The target is a saposin B-type domain-containing protein from Dictyostelium.

Target sequence: MYRTFKSSFIFFIILINITFSFTQISERCRLCEGAIMIIYGLGNKYFNSSDLHKITTKIGVSFNSSQQFIDNEMPYINENLKNFDQDEICWKLGYCEF

Starting binder: NKKKKRKISKKHLEFLVELAKAILELLKELANKDDKEIQKEIKQYEKLIKIFENAKTYEEKVRLSKKVNNYGVRLIKKVFEASQ

This is the structural model for those sequences.
Amino acid sequence: MYRTFKSSFIFFIILINITFSFTQISERCRLCEGAIMIIYGLGNKYFNSSDLHKITTKIGVSFNSSQQFIDNEMPYINENLKNFDQDEICWKLGYCEF
Amino acid sequence: NKKKKRKISKKHLEFLVELAKAILELLKELANKDDKEIQKEIKQYEKLIKIFENAKTYEEKVRLSKKVNNYGVRLIKKVFEASQ
């Protein structure tokens, strides 16, 4: 059972580049930016776990990390919406470094 | 209070492109296919994201990131409110 060396190498290079692209932005930063879109869009309403999974998969974070972030960090972020503009809150609260 | 300013990185802007694409795909799945206004707005959002992705200068990409974010937030609200 042989695969060509070129095919395996190409898939490996593609996977590394995809992962590297997202890992240059921390998981906490990615989660905050996604949460800001949801908080401003939905207010205090929660979306179901299927919706969260679709978003987290596309932005390269795990479902468990996303659920923990929502439970532990979204209330804090939501409290600070009045103190900071939408485009700076993730930086000001320390989730993102630009 | 004078804010300390930092420039958003090019890598962060690339991430915001991918986030917008993820939000667009979610909206396409959740939105009422028969609601002509929501479908028109989803198409406008898609076009705006493509313009954002293809922006040539840093300054234009920063301005477009704010427009894309604002449009996305309004559209999320409309789609979820219509589903109630």

All structures here are models, and every effect on binding is predicted from them rather than measured.

Honestly, the K4S plus A22M mutant looks like a step backward in the prediction. The binder's Lys4 only grazes the target's Trp91 and Lys92, while Ala22, in the first helix, rests against target Lys58. Methionine may be too bulky there, but the mutant cannot be placed reliably and neither change is tested alone. The starting design remains the baseline.

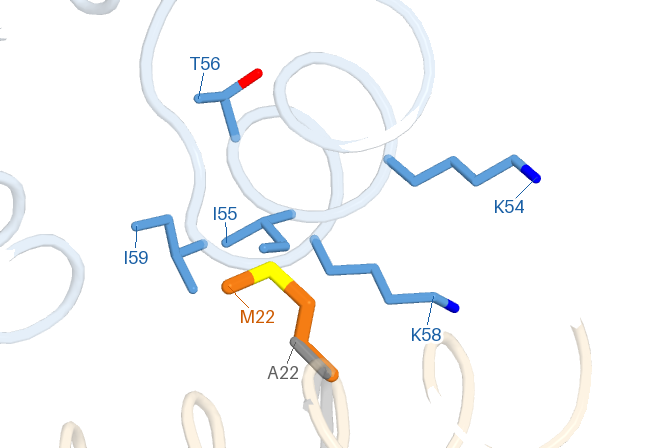
A22M laid onto the earlier pose near target Ile55, Lys58 and Ile59, with the old side chain gray, the new one orange and target residues blue. Only one of the repeated predictions is pictured each time, with dashes for its possible hydrogen bonds; the text counts only contacts that most of the models share.

As modelled, F15K appears to compromise binding severely. The binder's Phe15 sits in the first helix against target Phe22, Arg30, Glu33 and Ile59; with lysine, no dependable pose emerges. A flexible, charged chain is probably a poor substitute for a ring that covers so much greasy surface.

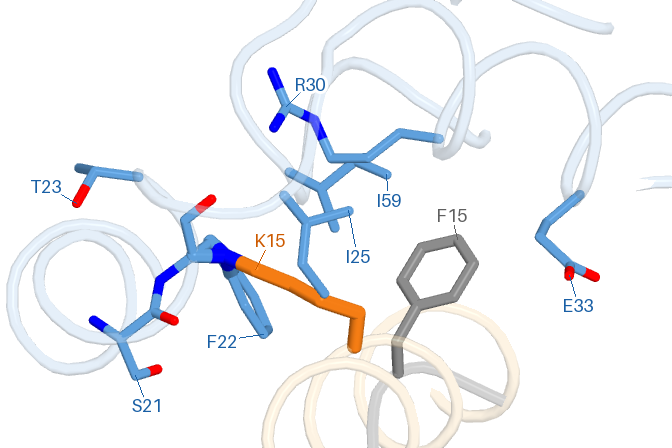
F15K with target Phe22, Ile25, Arg30, Glu33 and Ile59.

Where F80M is made, predicted affinity slips. Phe80, in the binder's third helix, leans on target Leu42, and the methionine version has no convincing docked position. Both side chains are hydrophobic, so shape or rigidity may be what matters.

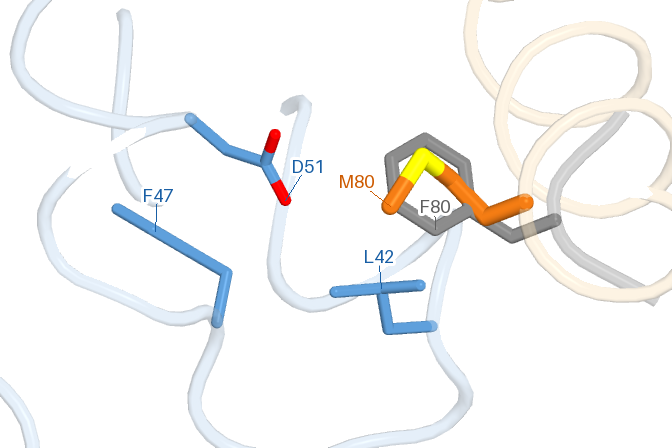
F80M with target Leu42, Phe47 and Asp51.

Set against the baseline, the F15Y plus K66I mutant has far inferior computed binding. It adds a hydroxyl to the binder's well-packed Phe15 ring and removes the charge that lets Lys66, in the third helix, pair with target Asp87. Either could hurt, and the pose is too uncertain to tell which.

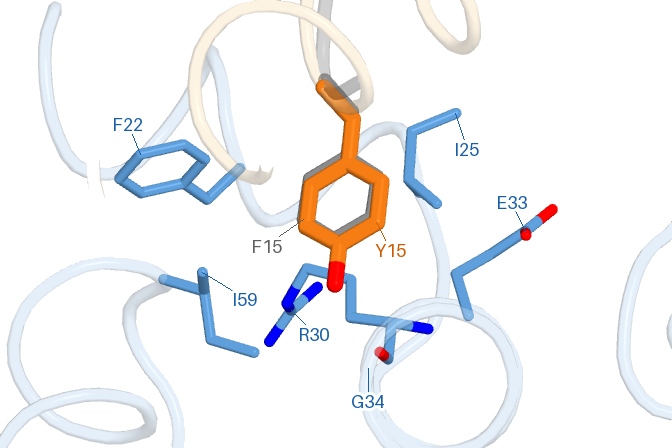
F15Y laid onto the earlier pose near target Phe22, Arg30, Glu33 and Ile59.

For binding, E25L is predicted to leave the design about level with the baseline. The binder's Glu25, in the first helix, just brushes target Lys58, and leucine finds no consistent partner. Binder Phe15 also loses touch with target Ile59, at no apparent cost. We keep the glutamate.

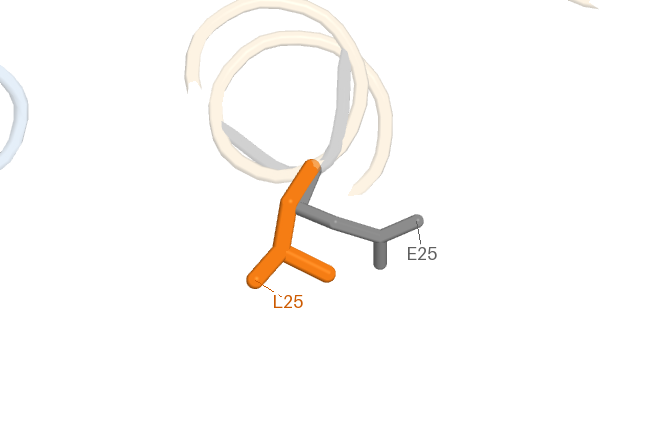
E25L, with the old binder laid onto the new pose and no target residue near enough to draw.

L26T is expected to improve binding. Leu26, in the binder's first helix, lies against target Asp51, Lys54 and Ile55, whereas the smaller, polar threonine meets target Ile13 and Ile14. Binder Glu18 also leaves target Phe22. Such different neighbors suggest a rearranged model, so I would hesitate to read a simple packing gain into it. L26T becomes the baseline.

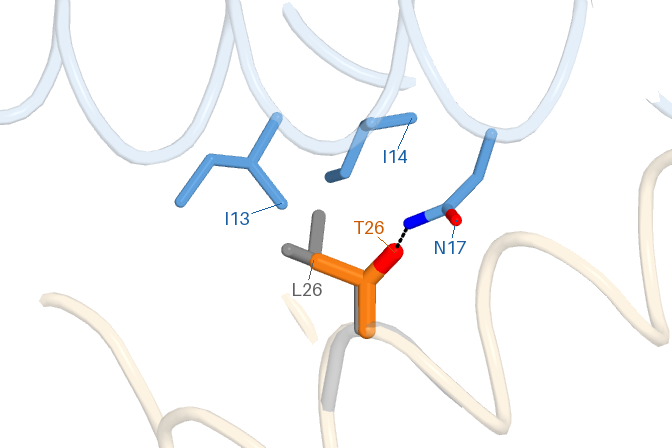
L26T near target Ile13, Ile14 and Asn17, with the old binder laid onto the new pose.

Frankly, the modelled K66A plus F80I mutant looks like a big step backward. In this baseline the binder's Lys66 hardly reaches target Asp87, while Phe80 contacts target Ser7, Ile10 and Leu42. The mutant has no trustworthy pose. I suspect the loss of the ring, given the methionine result, but the two changes cannot be separated.

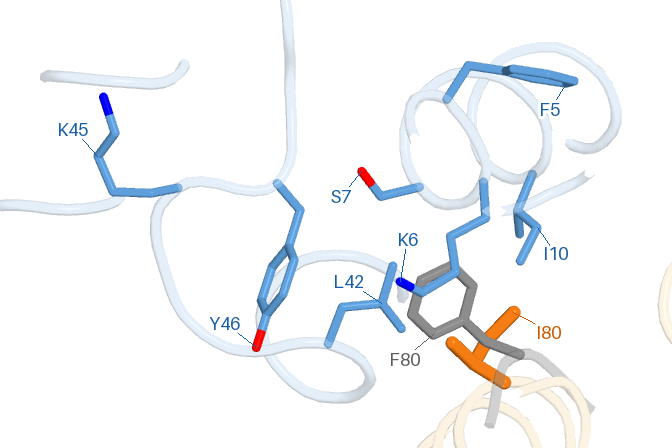
F80I with target Ser7, Ile10 and Leu42.

By the calculation, L30E plus V73I appears to boost binding greatly. In the binder's first helix, Leu30 touches target Ile10; glutamate instead lies along target Lys54 and forms a salt bridge with it. In the third helix, isoleucine keeps valine's contacts with target Met37 and Tyr40, with an extra carbon to offer.

Elsewhere, binder Thr26 now hydrogen-bonds to target Lys58 and the backbone of Lys54, and binder Lys5 pairs with target Asp87. Polar groups plausibly suit this lysine-bearing face, though neither change can claim the gain alone. Both enter the baseline.

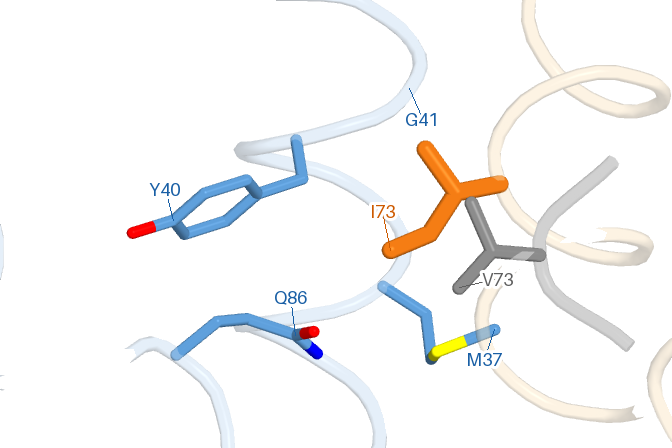
V73I with target Met37, Tyr40, Gly41 and Gln86.

With K11E in place, modelled affinity falls. Lys11, early in the binder's first helix, rests on the target's loop residues Gln24 and Ile25; glutamate only skims Thr23 and Ile25. A carboxylate prefers water and may settle poorly against this loop.

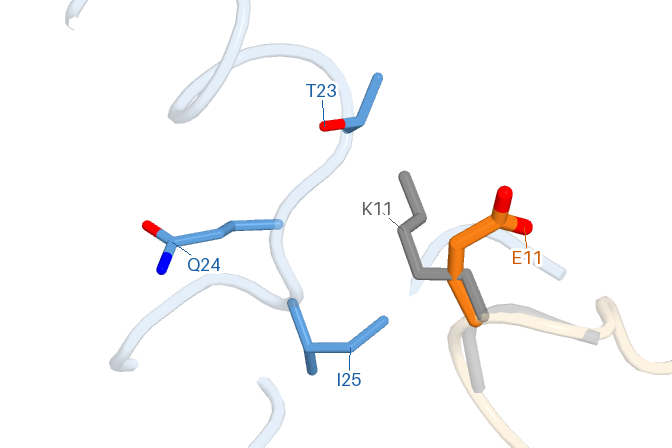
K11E with target Thr23, Gln24 and Ile25.

Compared with the baseline, I8Q comes out inferior in predicted binding. Both side chains at this binder loop position touch target Phe98, but glutamine is presumably a poorer partner for an aromatic ring. Binder Lys11 also loses target Ile25, binder His12 stops packing against target Glu33, and the salt bridge to target Asp87 passes from binder Lys5 to Lys66.

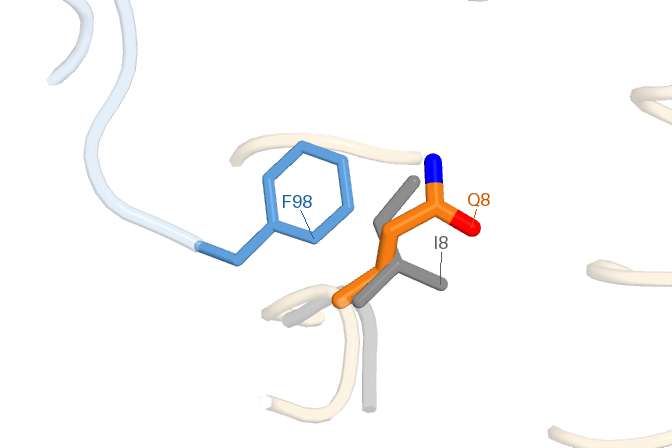
I8Q with target Phe98.

In terms of computed binding, K11V is on par with the baseline. Valine keeps lysine's contacts with target Gln24 and Ile25, so a positive charge seems unnecessary here. The salt bridge from binder Lys5 to target Asp87 disappears without evident penalty. Lys11 stays.

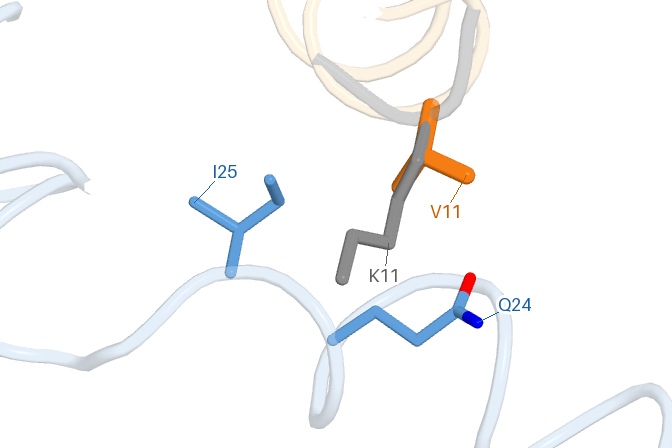
K11V with target Gln24 and Ile25.

K5R is expected to leave binding much as it is. Lys5, in the binder's opening loop, forms salt bridges with target Asp85 and Asp87, while arginine holds no lasting contact. These pairings probably contribute little, and the baseline is unchanged.

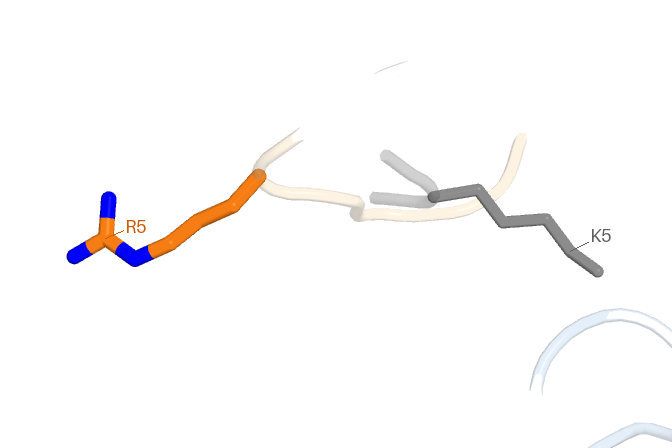
K5R, with the old binder laid onto the new pose and no target residue close enough to show.

The F80H mutant, honestly, looks like an improvement in the model. Histidine sits on target Leu42 just as phenylalanine does, so the contacts do not explain the gain. Since methionine and isoleucine both appear in poorer mutants, my guess is that a flat ring fits here, and a more polar one suits the edge of the interface. His80 joins the baseline.

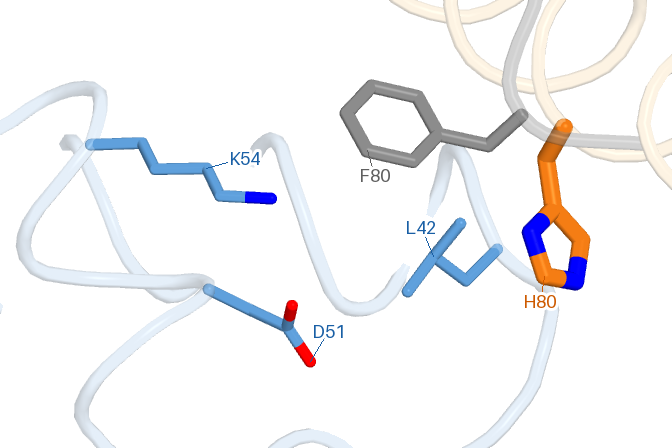
F80H with target Leu42, Asp51 and Lys54.

According to the prediction, K66Y appears to be neutral. The binder's Lys66 scarcely meets target Asp87, whereas tyrosine both packs against it and makes a hydrogen bond. That bond may simply replace one to water, and we retain the lysine.

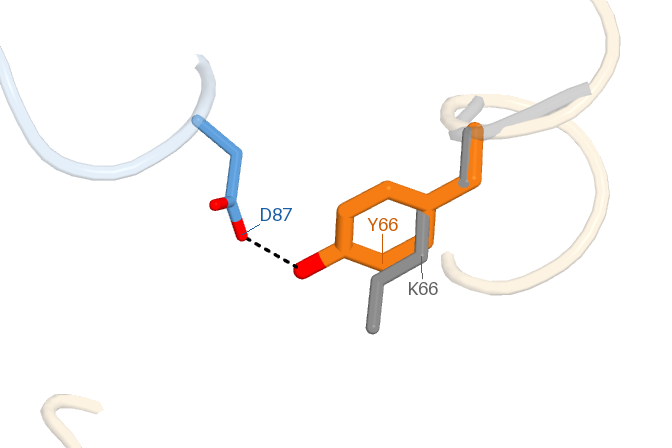
K66Y with target Asp87.

Where E29D is made, computed affinity drops. Glu29, in the binder's first helix, forms a salt bridge with target Lys58, which aspartate only just reaches. The charge is the same, so the missing methylene is the likely problem.

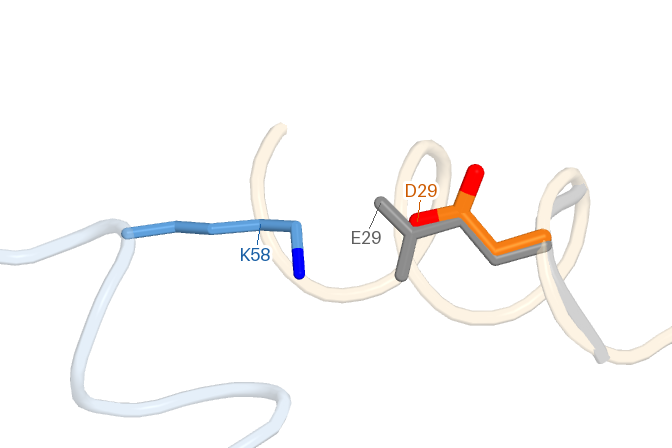
E29D with target Lys58.

Next to the baseline, the I76H mutant is predicted to bind less well. Ile76, in the binder's third helix, covers target Met37, Gly41 and Leu42; histidine keeps only Leu42. Binder Leu19 picks up target Gly34, while binder Lys11 loses target Ile25. A polar ring apparently fills this hydrophobic patch less well than a branched aliphatic chain.

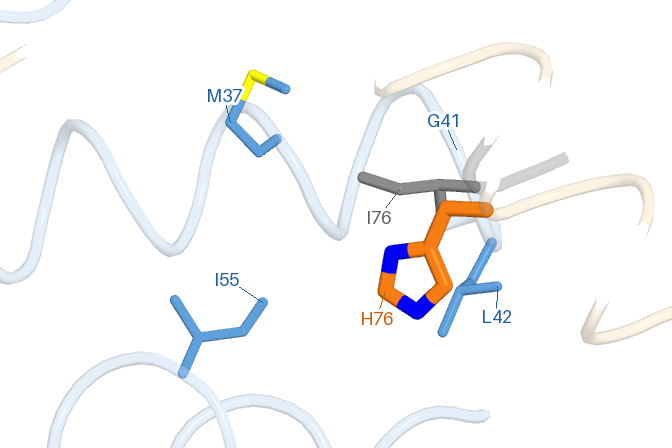
I76H with target Met37, Gly41, Leu42 and Ile55.

As for binding, L16Q is modelled as roughly equal to the baseline. At this position in the binder's first helix, leucine and glutamine alike only graze target Glu33, so there is probably little to gain or lose. Leu16 stays.

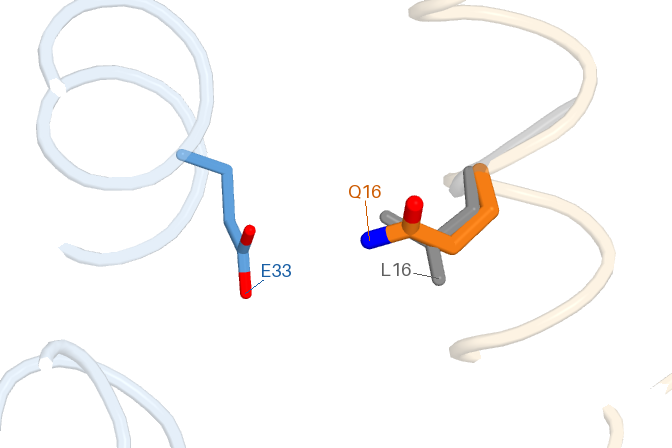
L16Q with target Glu33.

K11Q is expected to make little difference to binding. Glutamine touches target Gln24 and Ile25 more lightly than the binder's lysine does, and is not adopted. With valine also tolerated, the glutamate penalty more likely reflects negative charge than lost packing.

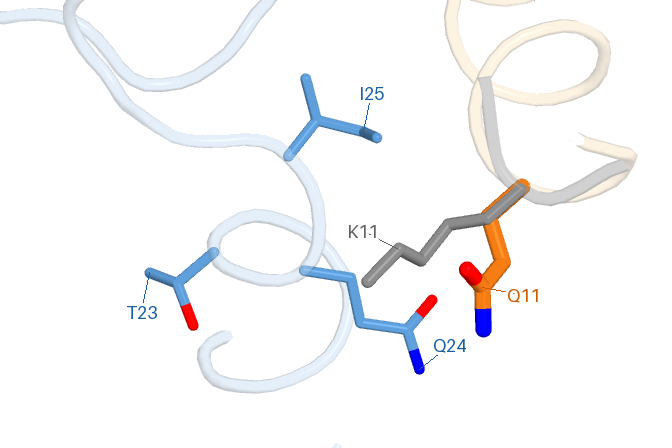
K11Q with target Thr23, Gln24 and Ile25.

The best design carries L26T, L30E, V73I and F80H. It has a confidently modelled interface and is predicted to bind far better than the starting binder.

Final binder: NKKKKRKISKKHLEFLVELAKAILETLKEEANKDDKEIQKEIKQYEKLIKIFENAKTYEEKVRLSKKVNNYGIRLIKKVHEASQ

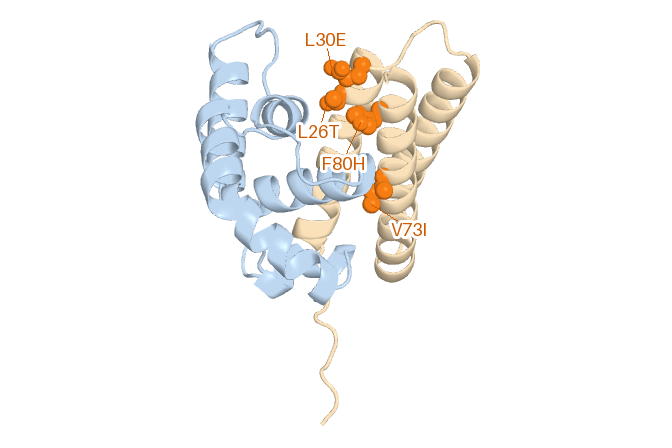
The whole final complex, with the target pale blue, the binder pale orange and the side chains that differ from the start as orange spheres.

The predictions favor a hydrophobic center, supplied by the binder's first and third helices, with a polar rim. Binder Phe15 covers target Ile25, Arg30, Glu33 and Ile59, and Ile8 meets target Phe98. Binder Ile23, Ile73 and Ile76 gather around target Met37, with Ile76 extending over Gly41 and Leu42. Binder His12, never varied, hydrogen-bonds to target Glu33 and packs against Cys96 and Phe98.

Facing target Lys54 and Lys58, the models favor a small hydrogen-bonding threonine at binder position 26 and glutamates at 29 and 30, although Glu30 is only tested together with Ile73. At binder position 80, beside target Leu42, they prefer a ring, with histidine ahead of phenylalanine.

On the binder, they argue against lysine at 15, glutamine at 8, histidine at 76, a negative charge at 11, a shorter acid at 29 and methionine at 80. Binder positions 5, 16, 25 and 66 each tolerate a substitution, and gaining or losing contacts with target Asp87 does little by itself for predicted binding.